Fitting a minibinder to a DUF7674 protein from Sphingobacterium

One tyrosine stands out on this target, a DUF7674 family protein from Sphingobacterium, or possibly one domain of it. Its ring met both of the helices that the starting minibinder laid against the surface. All structures and binding effects here were computed, never measured.

Target: MKKLNYVRASYYIAQHFSAIRMEVKQLRRQRNFAGVLQALINHLRELQTLGDLDLISRHLNYLGRIHAKGNAYVQYLMENLFVRSLRSFQRLVSPEAWQELYRKMPKLFIAVYEKQINEQRIQII

Starting binder: MKEIIKELLNMSEEEIKKALAKYFGGILSKAEIEQLAKLVAKMIKLFKEDNPISPEGEIFLVNNLEEFIEAFLDWVQ

Co-folded model of the target and the binder:
């Protein structure tokens, strides 16, 4: 199976995320995958204000599948833009909500997230 | 910001770090500049492996990097 490039990854994201489909399609035309990931982050922040933790969890798992199938560029941006942004997302939700999302989150996202936290602690020291 | 990003596309990680220090030195710490330079250098490398080098490809890369750097600035603040 061929790895997804960012144009194809953006296509599948647009099909899955109906609420932001037009924005994602526009960013895909601009070949701006970093912009697509930022749109996803903004959308998840909107969803958490509505309290729909199940939908957020389903979206995170879908994005985990896109990450798993992605080529090196797709994976790198998803790890270093999308997953890295989850630290600020964690501050927006209650500790109980975060624990539930974390428990259900893709394992590779958790591994990346914890690696990034550890790297930041080392630099602070 | 796009003019500075265009200059980065052919720089080494060390050259990128020096350029980012000049532009962001009043906003980002030394450690944050080093982290951003590492991320930007790798992103440029991976984008170029995925896309042919062309004037259009450079425009796409500049737009991606601009979005990424803006996200980084939000993340560290």
């Amino acid at each position: 199976m061929k790895k997804l490039n960012y144009v194809r990854a953006s296509y599948y994201i647009a099909q899955h995320f109906s609420a932001i489909r037009m924005e994602v399609k526009q960013l895909r035309r601009q070949r701006n995958f970093a912009g697509v990931l930022q749109a996803l982050i903004n959308h998840l922040r909107e969803l958490q204000t509505l309290g729909d933790l199940d939908l957020i969890s389903r979206h995170l798992n879908y994005l985990g599948r896109i990450h798993a199938k992605g080529n090196a560029y797709v994976q790198y941006l998803m790890e270093n833009l999308f997953v890295r942004s989850l630290r600020s997302f964690q501050r927006l939700v209650s500790p109980e909500a975060w624990q539930e999302l974390y428990r259900k989150m893709p394992k590779l996202f958790i591994a990346v997230y914890e690696k990034q936290i550890n790297e930041q602690r080392i630099q602070i020291i | 910001m796009k003019e500075i990003i265009k200059e980065l596309l052919n720089m080494s990680e060390e050259e990128i770090k020096k350029a980012l220090a000049k532009y962001f030195g009043g906003i980002l710490s030394k450690a944050e500049i080093e982290q951003l330079a590492k991320l930007v250098a790798k992103m440029i490398k991976l984008f170029k492996e995925d896309n042919p080098i062309s004037p259009e490809g450079e425009i796409f890369l500049v737009n991606n990097l601009e979005e990424f750097i803006e996200a980084f600035l939000d993340w560290v603040q």

That residue was target Tyr73. Target Tyr6 and Tyr76 flanked it, with a loop and helix start from Arg31 to Gly35 nearby. The binder approached with its third and fourth helices. Each variant was made from the template, the best design so far.

The first variant swapped binder Met43 to Ala, Glu67 to Val and Ala71 to Asn. Met43 had touched target Tyr73, Tyr76 and Leu77, Glu67 target Ala34 and Gly35, and Ala71 target Leu81. The trio outperformed the start in silico and became the template. Ala43 kept only Tyr76, Val67 held the same small, nonpolar patch, and Asn71 added hydrogen bonds to target Gln38 and Ser85. Those bonds may have helped, though no swap was tested alone.

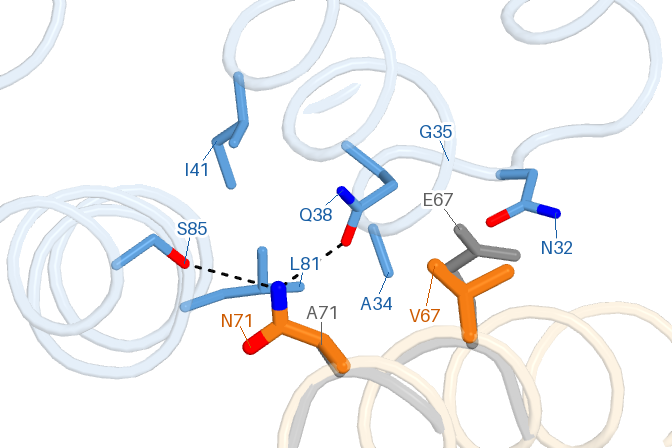
Glu67 to Val and Ala71 to Asn near target Ala34, Gly35, Gln38 and Ser85, with old side chains gray, new ones orange and target residues blue. Only one of the repeated predictions is pictured each time, with dashes for its possible hydrogen bonds; the text goes by what most predictions agree on, which may be fewer bonds.

Binder Phe47, which lay against target Tyr6 and Tyr73, was changed to Leu. This was predicted to impair binding severely. Leucine reached only Tyr73, and binder Asn71 lost its bond to target Ser85. Spanning both tyrosines probably takes a broad, flat ring.

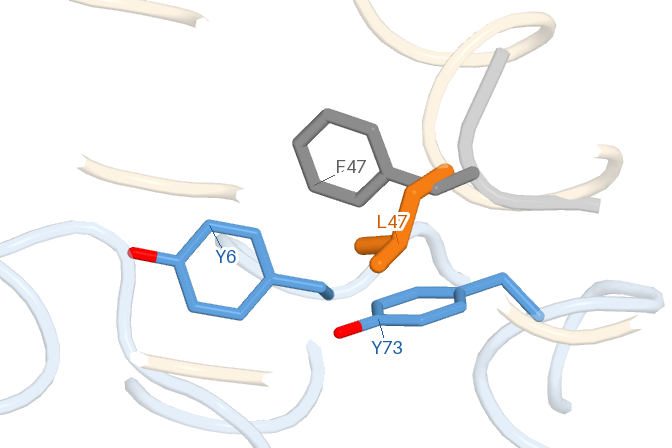
Phe47 to Leu beside target Tyr6 and Tyr73.

Next came binder Leu39 to Tyr and Phe60 to Leu. Leu39 had touched target Asn80 and made a backbone hydrogen bond to Tyr76, while Phe60 rested on target Gln30 and Arg31. The pair underperformed badly in silico. Tyr39 kept Asn80, and Leu60 kept Arg31. Both the backbone bond and binder Ala43's contact with Tyr76 vanished, suggesting that the bulkier ring displaced the third helix.

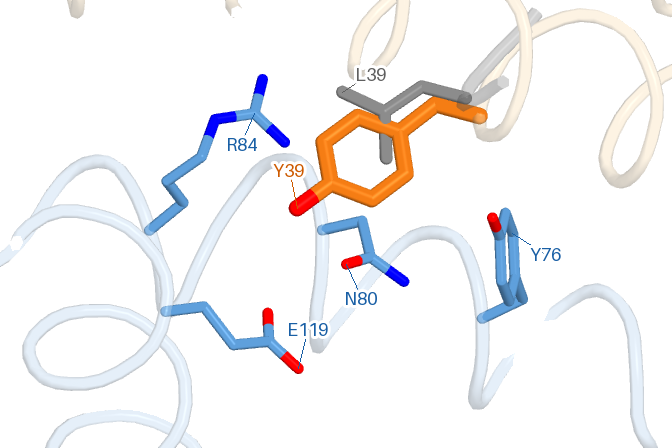
Leu39 to Tyr near target Tyr76, Asn80 and Arg84.

Another variant combined binder Ala43 to Phe, Val67 to Tyr and Phe68 to Met. The old residues had touched target Tyr76, the Ala34 and Gly35 patch, and Asn80 and Leu81, respectively. The swaps were predicted to diminish binding sharply. Phe43 moved onto target Tyr73 and Leu77, Tyr67 spread to Asn32 and Gln38, and Met68 met only Tyr76. Binder Phe47 lost target Tyr6 and binder Asn71 its bond to Gln38, so the added bulk may have shifted the fit.

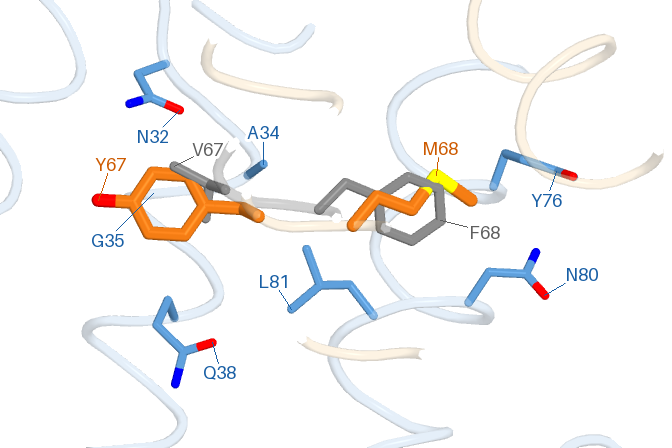
Val67 to Tyr and Phe68 to Met near target Ala34, Gln38, Tyr76 and Leu81.

Binder Ser29, a loop residue with no lasting target contact, became Thr, while Phe60, on target Gln30 and Arg31, became Ile. The computed result was improved binding, and both were carried forward. Thr29 stayed clear of the target, Ile60 kept Arg31, and binder Phe68 gained target Leu77, though a few outlying contacts disappeared. A compact, branched residue at 60 may have let the fourth helix settle more snugly.

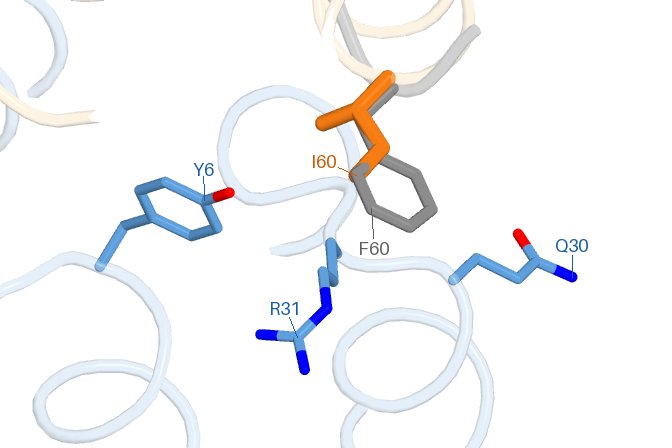
Phe60 to Ile near target Tyr6, Gln30 and Arg31.

Then binder Asn64 was swapped to His. The asparagine had hydrogen-bonded to target Tyr73 and the backbone of Arg31, Phe33 and Ala34, and leaned on Asn32 and Ala34. Histidine outperformed it in silico and entered the template. The Ala34 bond went, as did binder Asn71's bond to target Ser85, but His64 kept its other bonds and added packing against Tyr6, Phe33 and Tyr73. Binder Ile60 now reached Tyr6 too. An imidazole ring likely suits this pocket because it offers polar nitrogens to the backbone and a flat face to the aromatics.

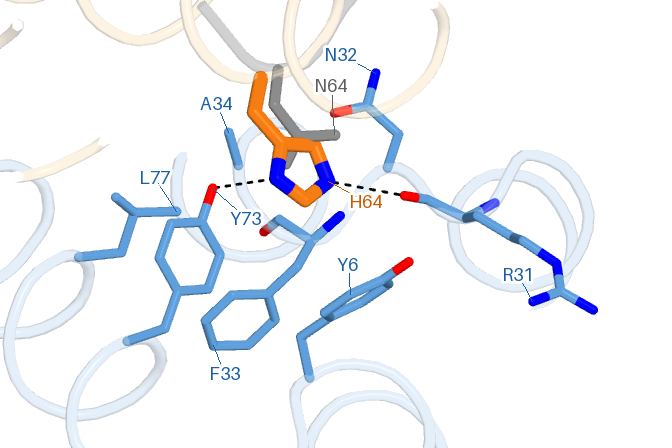
Asn64 to His among target Tyr6, Arg31, Phe33 and Tyr73.

Binder Phe72, which had no persistent target contact, was changed to Tyr. Predicted binding held about level, and the template stood. The tyrosine found no partner either, which probably explains the indifference.

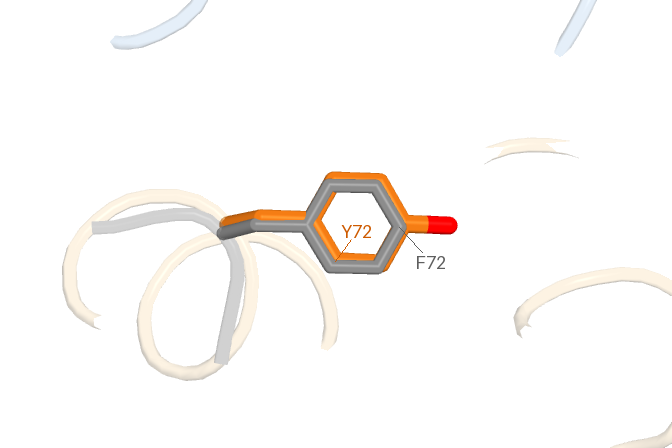
Phe72 to Tyr, with no target residue close enough to draw.

Binder Leu46 to Ile, Asn63 to Ser and Trp75 to Asp came together. Leu46 had sat against target Ala72, Tyr73 and Tyr76, and Asn63 grazed Asn32. Trp75 covered target Arg84, Arg87 and Gln120, with a hydrogen bond to the Arg84 backbone. In silico the variant roughly matched the template and was not kept. Ile46 and Ser63 had the same partners as before, while Asp75 formed salt bridges with both arginines, perhaps an even trade for the lost ring.

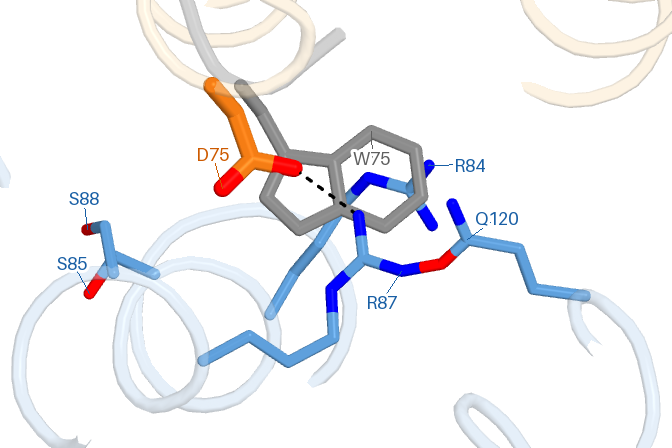
Trp75 to Asp near target Arg84, Arg87 and Gln120.

The next swaps were binder Val67 to Ile, on target Ala34 and Gly35, and Phe68 to Trp, on target Leu77, Asn80 and Leu81. They left predicted binding essentially unchanged, so the template stayed. Trp68 kept those neighbors and hydrogen-bonded to the Asn80 backbone, but Ile67 lost Gly35 and binder Leu39 lost Asn80. Gains and losses may have cancelled.

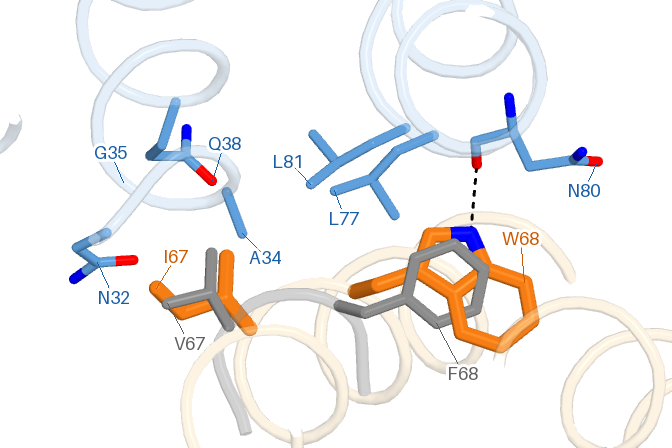
Val67 to Ile and Phe68 to Trp near target Ala34, Leu77, Asn80 and Leu81.

Binder His64 to Asn, Val67 to Glu and Asn71 to Ala restored starting residues. His64 had filled the pocket by target Tyr6 and Tyr73, Val67 covered Ala34 and Gly35, and Asn71 bonded to Gln38. This reversal was predicted to impair binding heavily. Asn64 regained its old bonds but lacked the aromatic packing, Glu67 stayed on the same patch, and Ala71 kept only target Leu81. Losing histidine probably contributed, given its earlier effect alone.

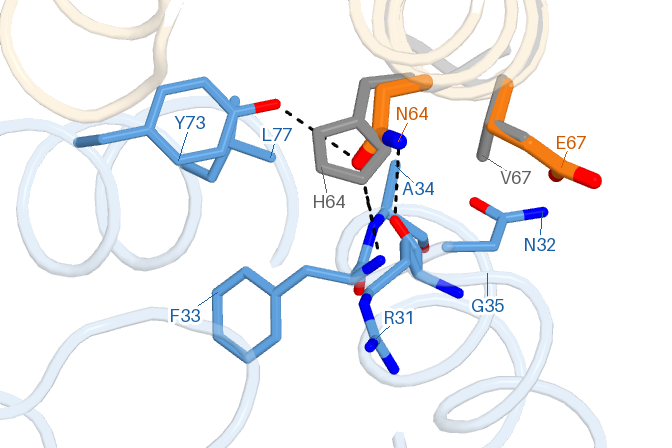
His64 to Asn and Val67 to Glu near target Arg31, Ala34, Gly35 and Tyr73.

Another set changed binder Lys42 to Val, Phe47 to Met and Asn51 to Phe. Lys42 had rested on target Tyr76, Phe47 spanned Tyr6 and Tyr73, and Asn51 just brushed Tyr6. The variant fell far below the template in silico. No reliable bound arrangement emerged, so there were no contacts to read, although the result fits the earlier cost of removing the ring at 47.

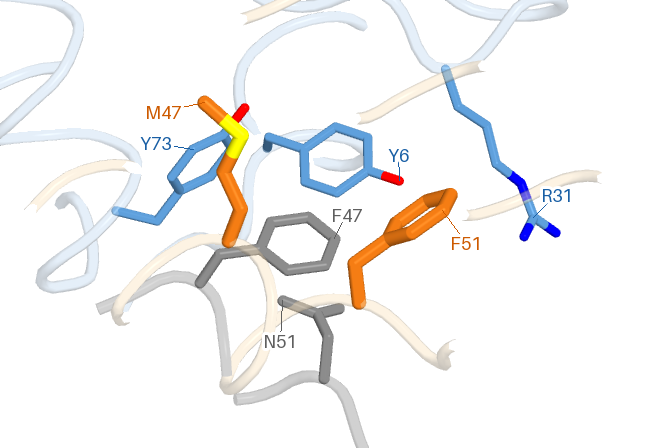
Phe47 to Met and Asn51 to Phe near target Tyr6, Arg31 and Tyr73.

Binder Leu39 to Phe was paired with Ala43 to Ser. Both old residues had met target Tyr76, and Leu39 also touched Asn80. Together the swaps were predicted to diminish binding. Phe39 lay on target Asn80 and Arg84 without the backbone bond to Tyr76, Ser43 made only faint contact, and binder Trp75 lost much of its hold. As with tyrosine, a ring at 39 may have pulled the helix away from Tyr76.

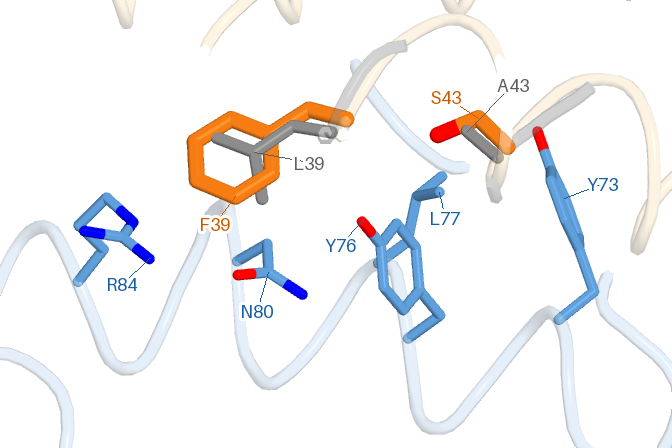
Leu39 to Phe and Ala43 to Ser near target Tyr76, Asn80 and Arg84.

Then came binder Gln35 to Thr, Lys38 to Trp and Leu46 to Trp. Gln35 had hydrogen-bonded to target Gln120, Lys38 skimmed Tyr76, and Leu46 touched Ala72, Tyr73 and Tyr76. This combination underperformed in silico. Thr35 lost the bond, Trp38 remained peripheral, and Trp46 found no new partners. Binder Asp50 traded its bond to target Asn71 for one to the Ala72 backbone, and binder Trp75 lost contacts, hinting that extra bulk nudged the binder aside.

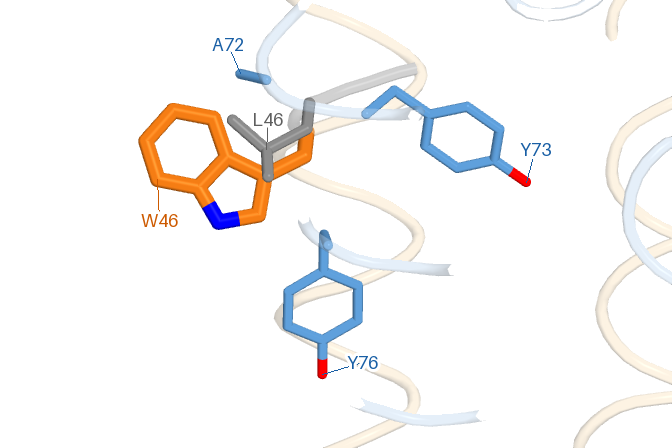
Leu46 to Trp against target Ala72, Tyr73 and Tyr76.

Binder Leu46 to Met, Ile60 to Leu and Asn71 to Asp followed. Leu46 had lain on target Ala72, Tyr73 and Tyr76, Ile60 on Tyr6 and Arg31, and Asn71 on Leu81 while bonding to Gln38. Predicted binding was greatly impaired, and the complex could not be modelled with confidence. The cause is unresolved, though leucine at 60 had appeared in another steep decline.

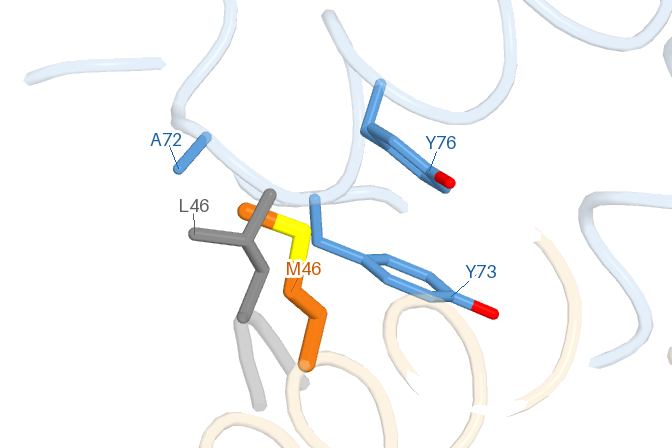
Leu46 to Met beside target Ala72, Tyr73 and Tyr76.

Binder Lys38, in glancing contact with target Tyr76, was swapped to Arg. The computed effect was negligible, and lysine stayed. Arginine only brushed Tyr76 and target Gln123, so this similarly charged replacement probably had little to act on.

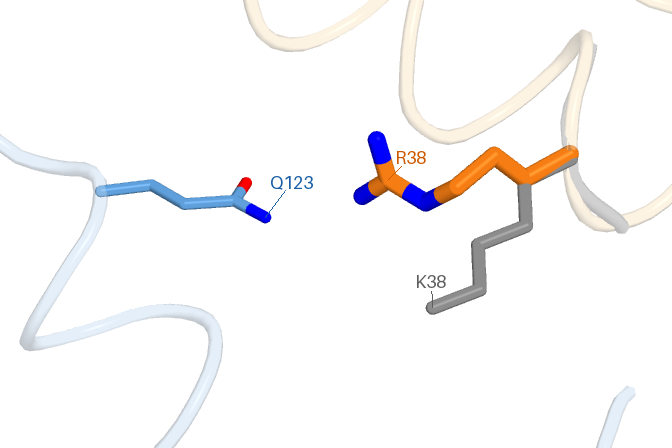
Lys38 to Arg near target Gln123.

Binder Ile53 to Met, Phe72 to Tyr and Trp75 to Val were tried together. Only Trp75 had held steady contacts, with target Arg84, Arg87 and Gln120. The set was predicted to boost binding and became the template. Met53 remained off the target, Tyr72 grazed Arg84, and Val75 settled on Arg84 and Ser85. Binder Asp74 gained a salt bridge to target Arg45, perhaps because the smaller valine let the helix end draw closer. Tyr72 alone had been neutral, but the credit cannot be assigned to one swap.

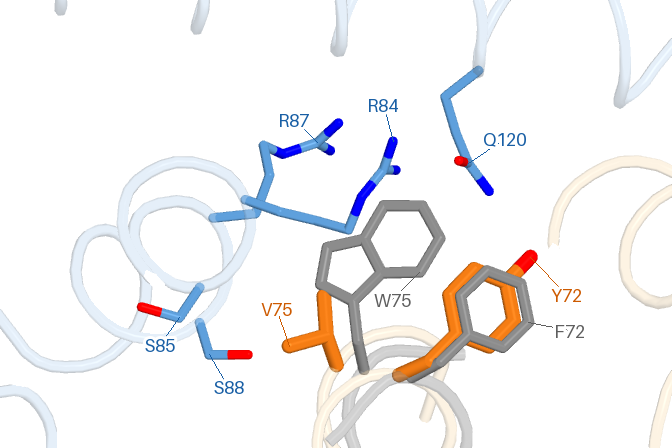
Trp75 to Val and Phe72 to Tyr near target Arg84, Ser85 and Arg87.

That design was the best overall, far outperforming the start in silico with a confidently modelled interface. It carried Thr29, Ala43, Met53, Ile60, His64, Val67, Asn71, Tyr72 and Val75.

Final binder: MKEIIKELLNMSEEEIKKALAKYFGGILTKAEIEQLAKLVAKAIKLFKEDNPMSPEGEIILVNHLEVFIENYLDVVQ

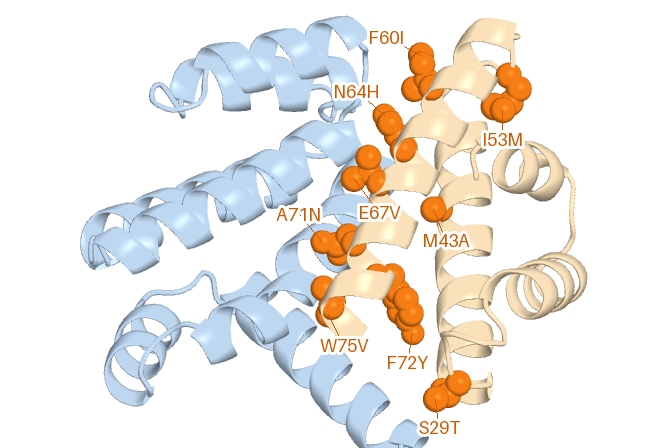
The final complex, with the target pale blue, the binder pale orange and side chains that differ from the start as orange spheres.

For this target, the predictions most clearly favor two binder rings: phenylalanine at 47, spanning target Tyr6 and Tyr73, and histidine at 64, packing against the same tyrosines while bonding to the nearby backbone. Swaps at both positions were tested alone.

The other preferences rest on combined swaps. Along target Tyr76, the predictions favor binder Leu39, a small Ala43 and leucine or isoleucine at 46. On the fourth helix they favor Ile60 by target Arg31, valine or isoleucine at 67 over Ala34, an aromatic at 68 against Leu77 and Leu81, and Asn71 bonding to Gln38. A compact Val75 accompanied the salt bridge from binder Asp74 to target Arg45. They argue against losing the ring at 47 and, more tentatively, against leucine at 60 or bulky aromatics at 39, 43, 46 and 67.